A tryptophan near the start of the target's chain was the most distinctive residue of this site, its broad ring accompanied by a largely hydrophobic helical surface. The target was a helix-turn-helix transcriptional regulator from Bacteroidota, possibly just one domain of it, and the design was a 68-residue minibinder with two helices. All structures and binding effects described here were computed, and none was measured.

Target sequence: MNDKAYTKWEEMSDKSLLDTIGDFIQSHRLTQNKTQNQVAKDAGISRSTLSLLERGEKVRIDSLIQVLRVLHLLYIMDVFKIQQEISPIEYAKIKKKQRKQASHPKSKNNKKTDVEW

Starting binder: SSSSSSIIVEIALRMLREIMERAAKRIKEEGKKLGASDEEVEKALEELFIAGMIGRWMILQMDDDNNS

Modelled complex:
């Protein structure tokens, strides 16, 4: 069946997504008993840059990659290595692999996740 | 001039969606084959979710963040 876990993140705001990434980074840093100073130094960035990242603020993407490297989290990007054989442009040229119009739940306005209580 | 258009970004995001869907399916299928615990599968799916969010960040930043 269609598993649409990633479509939930498409509906989230950019700020919420960045917050989630920041929380992930901080949680792993703390689990590894490393300080922000240690990780920032090893990643070649300032501690203030790492603090911004962990708070969901905008940083350069290469800073994120170096932090993932220091925390030994680069393996999560392996999903992209498997998929590198065809560029997006070549993919579009070769064939219109039709977007299966995955039916999206309609008129579900997300009241369930709100602060209703 | 004719830098990446919204069409190129849209195609890249669609490819990201397909990668994530295939990976999620593979994680679930491999977990069943290997007898992985629910916690192990859930952790792998959470990591996949984070990777997808990072992939989206890379695509959108590459398109138009500030190449100066």
């Amino acid at each position: 069946m269609n598993d649409k876990a990633y479509t939930k993140w498409e509906e989230m705001s950019d700020k919420s997504l960045l917050d989630t990434i920041g929380d992930f980074i901080q949680s792993h840093r703390l689990t590894q008993n490393k300080t922000q100073n240690q990780v920032a130094k090893d990643a070649g960035i300032s501690r203030s840059t790492l603090s911004l990242l962990e708070r969901g603020e905008k940083v350069r993407i290469d800073s994120l990659i170096q932090v993932l490297r220091v925390l030994h989290l680069l393996y999560i990007m392996d999903v992209f290595k498997i998929q590198q054989e065809i560029s997006p442009i070549e993919y579009a040229k070769i064939k219109k692999k039709q977007r299966k119009q995955a039916s999206h739940p309609k008129s579900k306005n997300n009241k369930k996740t709100d602060v209703e209580w | 001039s004719s830098s990446s258009s919204s069409i190129i970004v849209e195609i890249a995001l669609r490819m990201l969606r397909e990668i994530m869907e295939r990976a999620a399916k593979r994680i679930k299928e491999e977990g069943k084959k290997l007898g992985a615990s629910d916690e192990e599968v859930e952790k792998a799916l959470e990591e996949l979710f984070i990777a997808g969010m990072i992939g989206r960040w890379m695509i959108l930043q590459m398109d138009d963040d500030n190449n100066s």

At the outset, the binder's first helix lay against target Trp9, Phe80 and the stretch around Pro88. Its second helix covered target Leu17, Ile21, Phe24, Leu64 and Ile76. Each round made substitutions in the running best binder and was judged against it.

Round 1 introduced F49K and R56Y, which together were predicted to be helpful. On the second helix, Phe49 had touched target Trp9, whereas Lys49 lay against target Ala5 and Tyr6. Tyr56 kept the arginine's contacts with target Trp9 and Leu17 but gave up its salt bridge to target Asp14. An aromatic ring may suit those nonpolar neighbours, although the binder also shifted, so neither substitution could be credited alone. Both were carried forward.

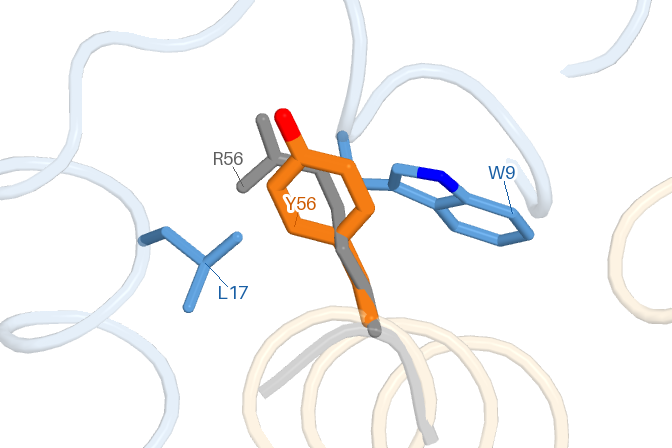
R56Y beside target Trp9 and Leu17, with the old binder laid onto the new pose, the old side chain gray, the new one orange and target residues blue. Here and below, any dashes link polar atoms that lie close in one sampled model; the text goes by what most predictions agree on, which may be fewer bonds.

Round 2 combined R26Y, E40G and E47Q and was predicted to be very harmful. Binder Glu47 had hydrogen-bonded to target Tyr75 and touched target Ile76, while positions 26 and 40 had no lasting contacts. The variant could not be placed reliably. Glutamine may have been a poorer partner for the tyrosine hydroxyl, or glycine may have loosened the second helix.

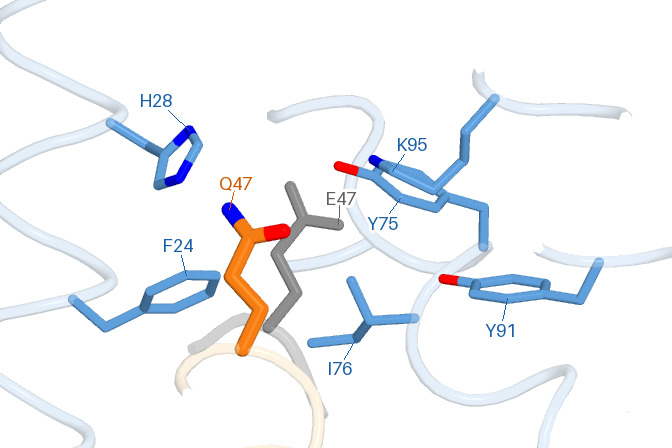
E47Q laid onto the earlier pose, near target Phe24, Tyr75 and Ile76.

In round 3, A24S and E40H were predicted to do great harm. Ala24, on the first helix, had rested against target Tyr6, and binder Glu40 had been free of the target. Serine is more polar than alanine and less favorable in a helix, a possible reason why no dependable complex emerged, though the histidine could also have contributed.

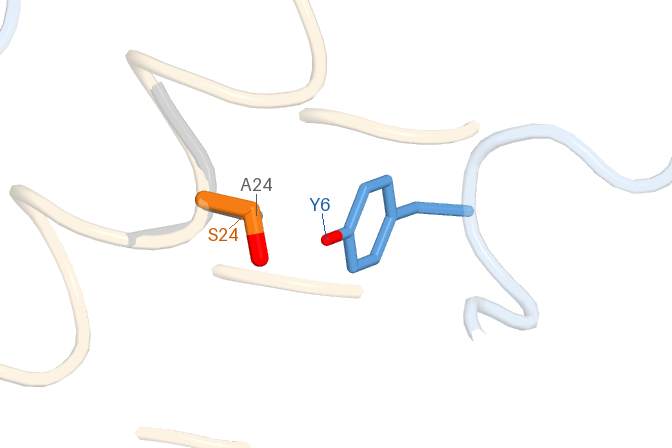
A24S laid onto the earlier pose, beside target Tyr6.

Round 4 tried G35W, G55L, Y56V and M58W, with a strongly harmful predicted effect. Binder Gly55 had grazed target Phe80, Tyr56 had covered target Trp9 and Leu17, and Met58 had met target Ile61. The new binding arrangement was uncertain. Extra bulk at 55 and 58 may have crowded the interface, while replacing Gly35 may have strained the binder's loop.

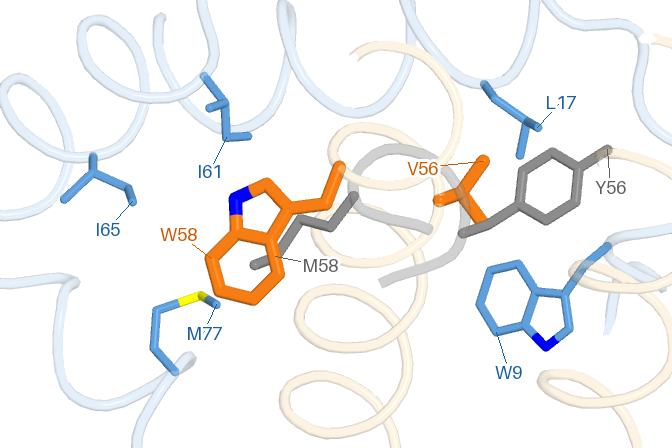
M58W and Y56V with target Trp9, Leu17, Ile61, Ile65 and Met77.

The substitutions of round 5, E47K, K49R and Y56K, were predicted to be very harmful. They reversed the charge facing target Tyr75, enlarged the side chain beside target Ala5 and Tyr6, and removed the ring next to target Trp9. Lysine cannot accept a hydrogen bond as glutamate does, which may partly explain the lack of a trustworthy pose.

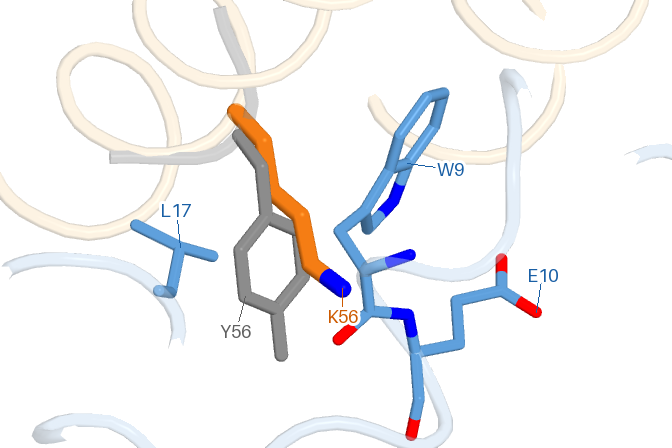
Y56K laid onto the earlier pose, near target Trp9, Glu10 and Leu17.

Round 6 paired A23L with A51K, and the predicted harm was large. Binder Ala23 had only brushed target Val79, while Ala51 had nestled against target Ile76 and Phe80. The model found no convincing placement. A long, charged lysine probably fitted badly in that nonpolar space, although leucine added bulk too.

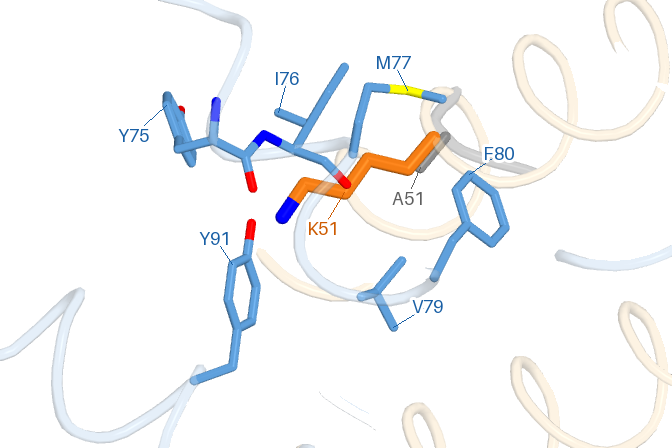
A51K laid onto the earlier pose, among target Ile76, Val79 and Phe80.

For round 7, R26Y and Y56L were predicted to be highly harmful. Binder position 26 had stood clear of the target, and position 56 had faced target Trp9 and Leu17. Leucine offers less flat surface than tyrosine, which might account for the unresolved pose. However, R26Y had also been present in round 2, so it remained a suspect.

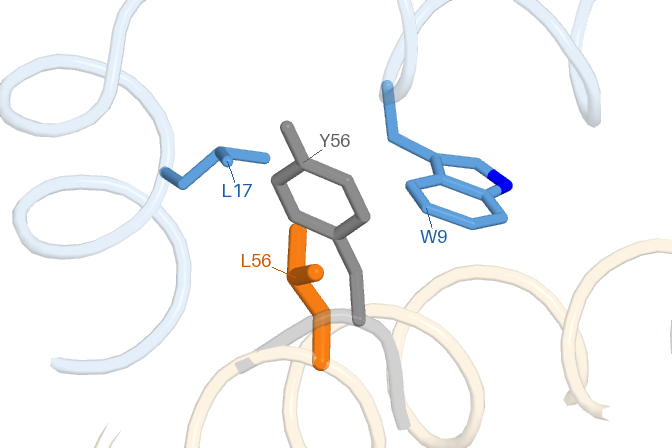
Y56L beside target Trp9 and Leu17.

Round 8 brought E30R, G35L, E40Q and I54F, a set predicted to be very harmful. Of these binder positions, only Ile54 had engaged the target, at Ile21, Leu64 and Met77. No reliable complex was obtained. A rigid phenyl ring may have been too large there, and the loop had again lost its glycine.

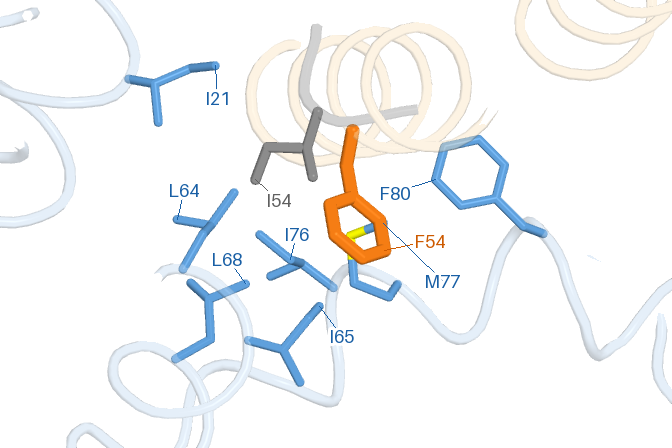
I54F laid onto the earlier pose, among target Ile21, Leu64, Met77 and Phe80.

Round 9 made W57L and L60R, which were predicted to be helpful. Binder Trp57 had spread across target Leu18, Ile21, Val59, Ile61 and Leu64. In a shifted pose, the smaller Leu57 touched target Leu17 and Leu18. Binder Leu60 had made no regular contact, but Arg60 formed a salt bridge with target Asp14, the acid left behind in round 1. That pairing may have outweighed the lost hydrophobic surface, or the smaller residue may have let the helix settle. Both joined the running best.

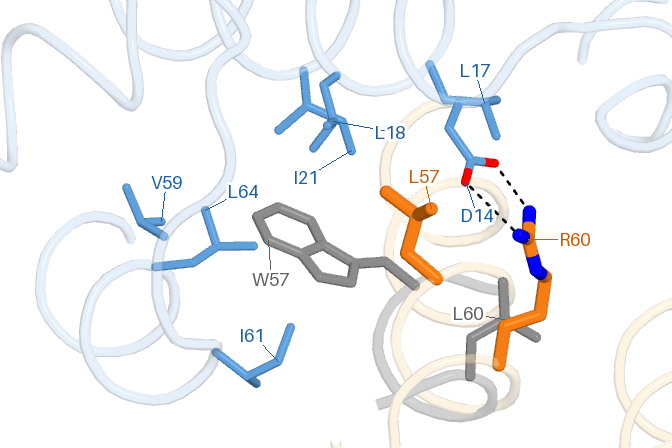
W57L and L60R with target Asp14, Leu17, Leu18, Ile21 and Ile61.

In round 10, E46L, E47D, I50V and M53I were together predicted to help. All lay on the second helix. Leu46 reached target Phe24, which the glutamate had not, plausibly extending the nonpolar interface. Asp47 preserved the hydrogen bond to target Tyr75, and Val50 still touched target Phe24 and Ile76. Ile53 retained the methionine's contacts with target Leu17, Thr20 and Ile21 but left target Met12. Elsewhere, binder Arg17 met target Trp9, while binder Leu57 drew back from target Leu17 and Leu18. The whole set was kept.

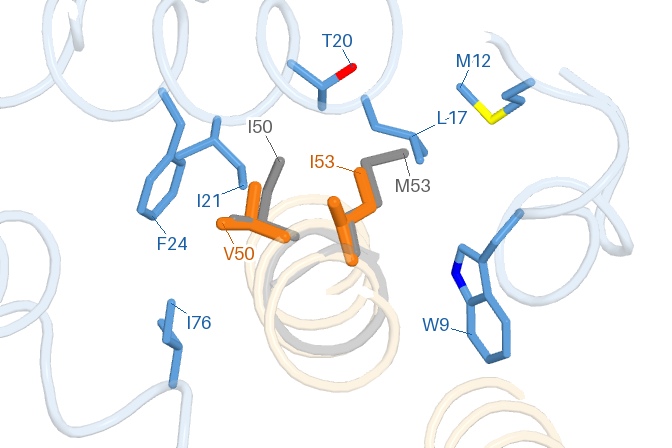
M53I and I50V with target Leu17, Thr20, Ile21, Phe24 and Ile76.

Round 11 tested E21R, K33R and M62A and was predicted to be helpful. Binder Glu21, on the first helix, had touched target Thr7, but none of the new side chains held a contact. The pose moved, and the contacts did not explain the gain. This variant became the running best.

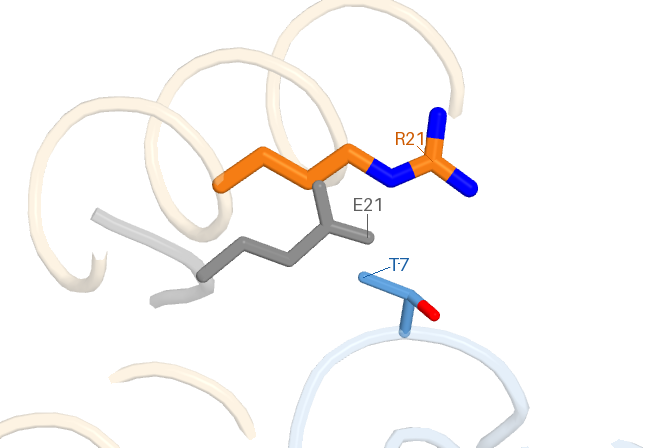
E21R near target Thr7.

Round 12 applied M20F, A36L, L46Q and A51W, which were predicted to be severely harmful. Binder Met20 had fitted among target Trp9, Val79 and Phe80, and Ala51 against target Ile76 and Phe80. Large rings at both places may have overfilled the space, while Gln46 made the partner of target Phe24 polar. Loop position 36 had been out of contact. The binder's placement became unreliable, leaving these explanations tentative.

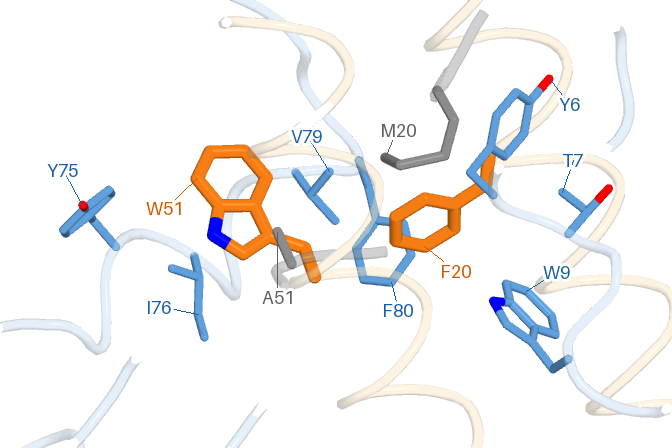
A51W and M20F with target Tyr6, Trp9, Ile76, Val79 and Phe80.

With I53L and Y56H, round 13 was predicted to be very harmful. Binder Ile53 had lain against target Leu17, Thr20 and Ile21, and Tyr56 against target Trp9, Glu10 and Leu17. Leucine branches differently from isoleucine, and histidine is smaller and more polar than tyrosine. Either difference could have spoiled a close fit, but no credible pose was available to distinguish them.

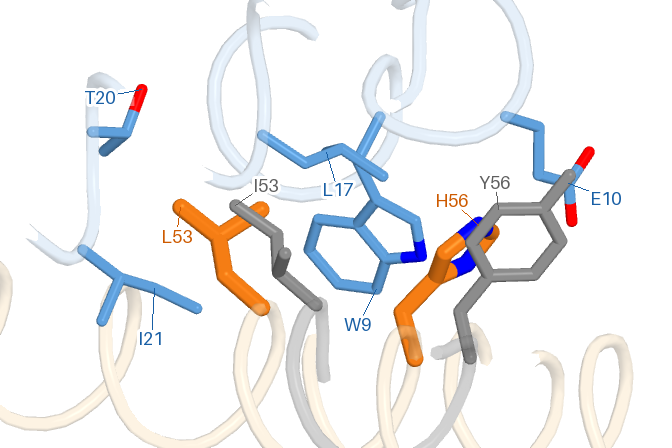
I53L and Y56H with target Trp9, Glu10, Leu17, Thr20 and Ile21.

Round 14 comprised E30D, A36D, I53Q and I54K, and proved strongly harmful in the prediction. Binder positions 30 and 36 had been off the interface, but the isoleucines had covered target Leu17, Ile21, Leu64 and Met77 between them. Burying an amide and a charge there would probably be costly, consistent with the absence of a well-defined complex.

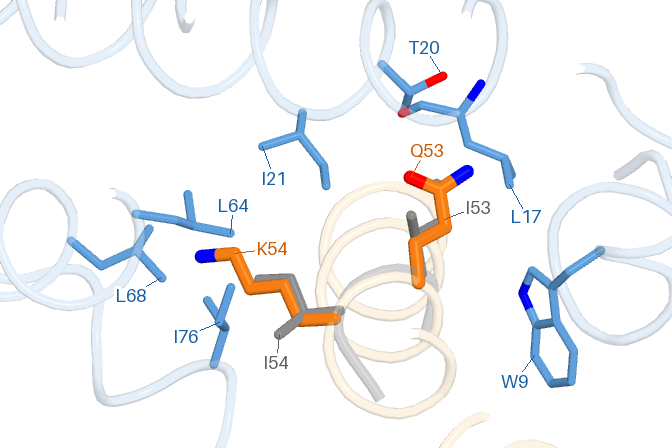
I54K and I53Q laid onto the earlier pose, near target Leu17, Thr20, Ile21 and Leu64.

In round 15, S4D, L34R, D63G and N66L were predicted to be helpful. None of these binder positions held a contact before or after. Elsewhere, binder Met20 gained contact with target Tyr6, and binder Leu45 formed a backbone hydrogen bond with the same residue. Any benefit was therefore probably indirect, and the contacts did not reveal which substitution supplied it. All were carried forward.

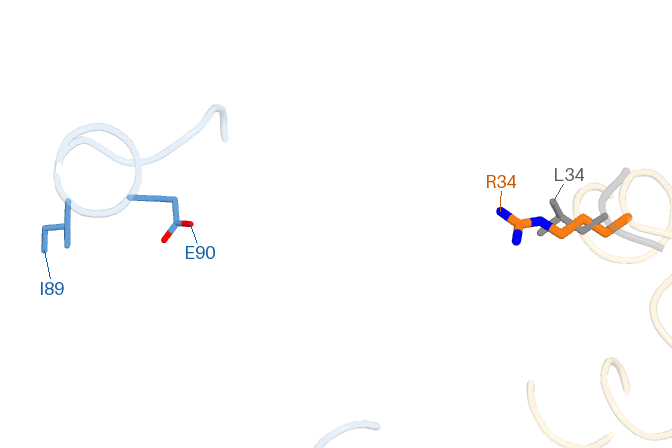
L34R with target Ile89 and Glu90.

Round 16 combined I19M, K49P, I54V and L57F, with a very harmful predicted result. Binder Met19 extended from target Phe80 to Gln83 and Gln84, and Phe57 reached target Asp14, Leu17 and Leu18. However, Val54 kept only target Met77, losing Ile21 and Leu64, and Pro49 traded target Thr20 for Met1. The hydrogen bond to target Tyr6 disappeared, as did the contacts of binder Leu46 with target Phe24 and binder Ala51 with target Phe80. Proline may have distorted the second helix, a cost the added contacts evidently did not offset.

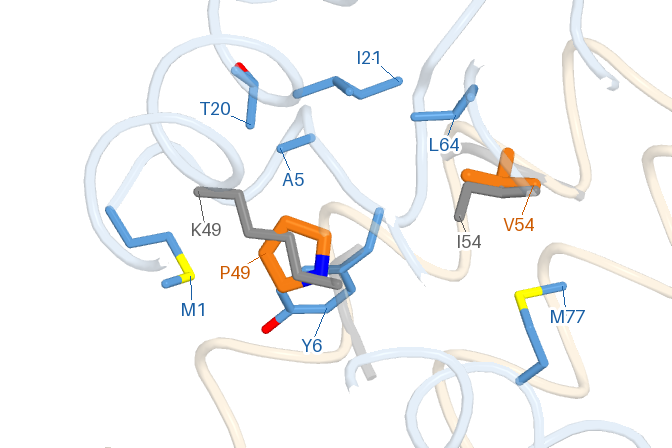
I54V and K49P with target Tyr6, Thr20, Ile21, Leu64 and Met77, the old binder laid onto the new pose.

Round 17 made M20V, L46V, K49F and V50I and was predicted to be harmful. Binder Val20 kept target Tyr6 and Trp9 and added Thr7, Phe49 exchanged target Thr20 for Met12, and Ile50 picked up target Thr20. The shorter Val46 no longer reached target Phe24. Hydrogen bonds from binder Arg17 to the target Thr7 backbone and from binder Leu45 to target Tyr6 were also lost, and these losses may have outweighed the new contacts.

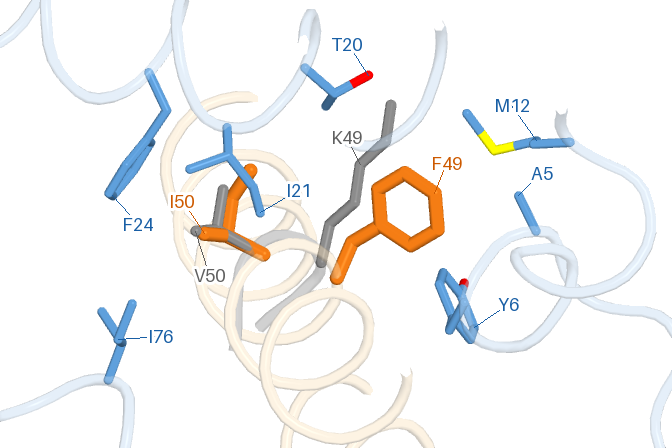
K49F and V50I with target Ala5, Tyr6, Met12, Thr20, Phe24 and Ile76.

The best design overall was the one from round 15, which accumulated the substitutions of rounds 1, 9, 10, 11 and 15. It was predicted to be far better than the start, and its interface was modelled with confidence.

Final binder: SSSDSSIIVEIALRMLREIMRRAAKRIKEEGKRRGASDEEVEKALLDLKVAGIIGYLMIRQAGDDLNS

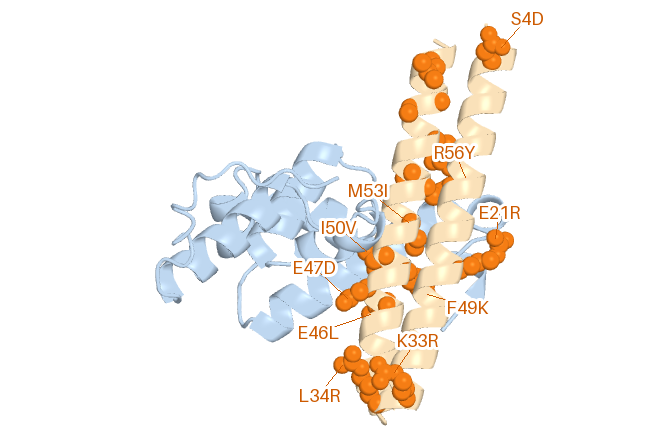
The whole final complex, with the target pale blue, the binder pale orange and side chains that differ from the start as orange spheres.

For this target, the predictions favored a closely fitted nonpolar face on the binder's second helix: Leu46 and Val50 at target Phe24, a small Ala51 at target Ile76 and Phe80, and isoleucines at 53 and 54 over target Leu17, Ile21, Leu64 and Met77. Target Trp9 was served by binder Tyr56, Leu16 and Met20, and target Tyr6 by binder Leu45, Leu48 and Lys49. The favored polar partners were an acid at binder position 47 for target Tyr75, and arginines at 17 and 60 for target Glu10 and Asp14.

Because substitutions always came in groups, the cautions are inferences too. The predictions argued against bulk or charge at binder position 51, polar residues at 53 and 54, resizing Ile54, shortening Leu46, giving up Tyr56 or the loop's Gly35, and placing proline within the second helix.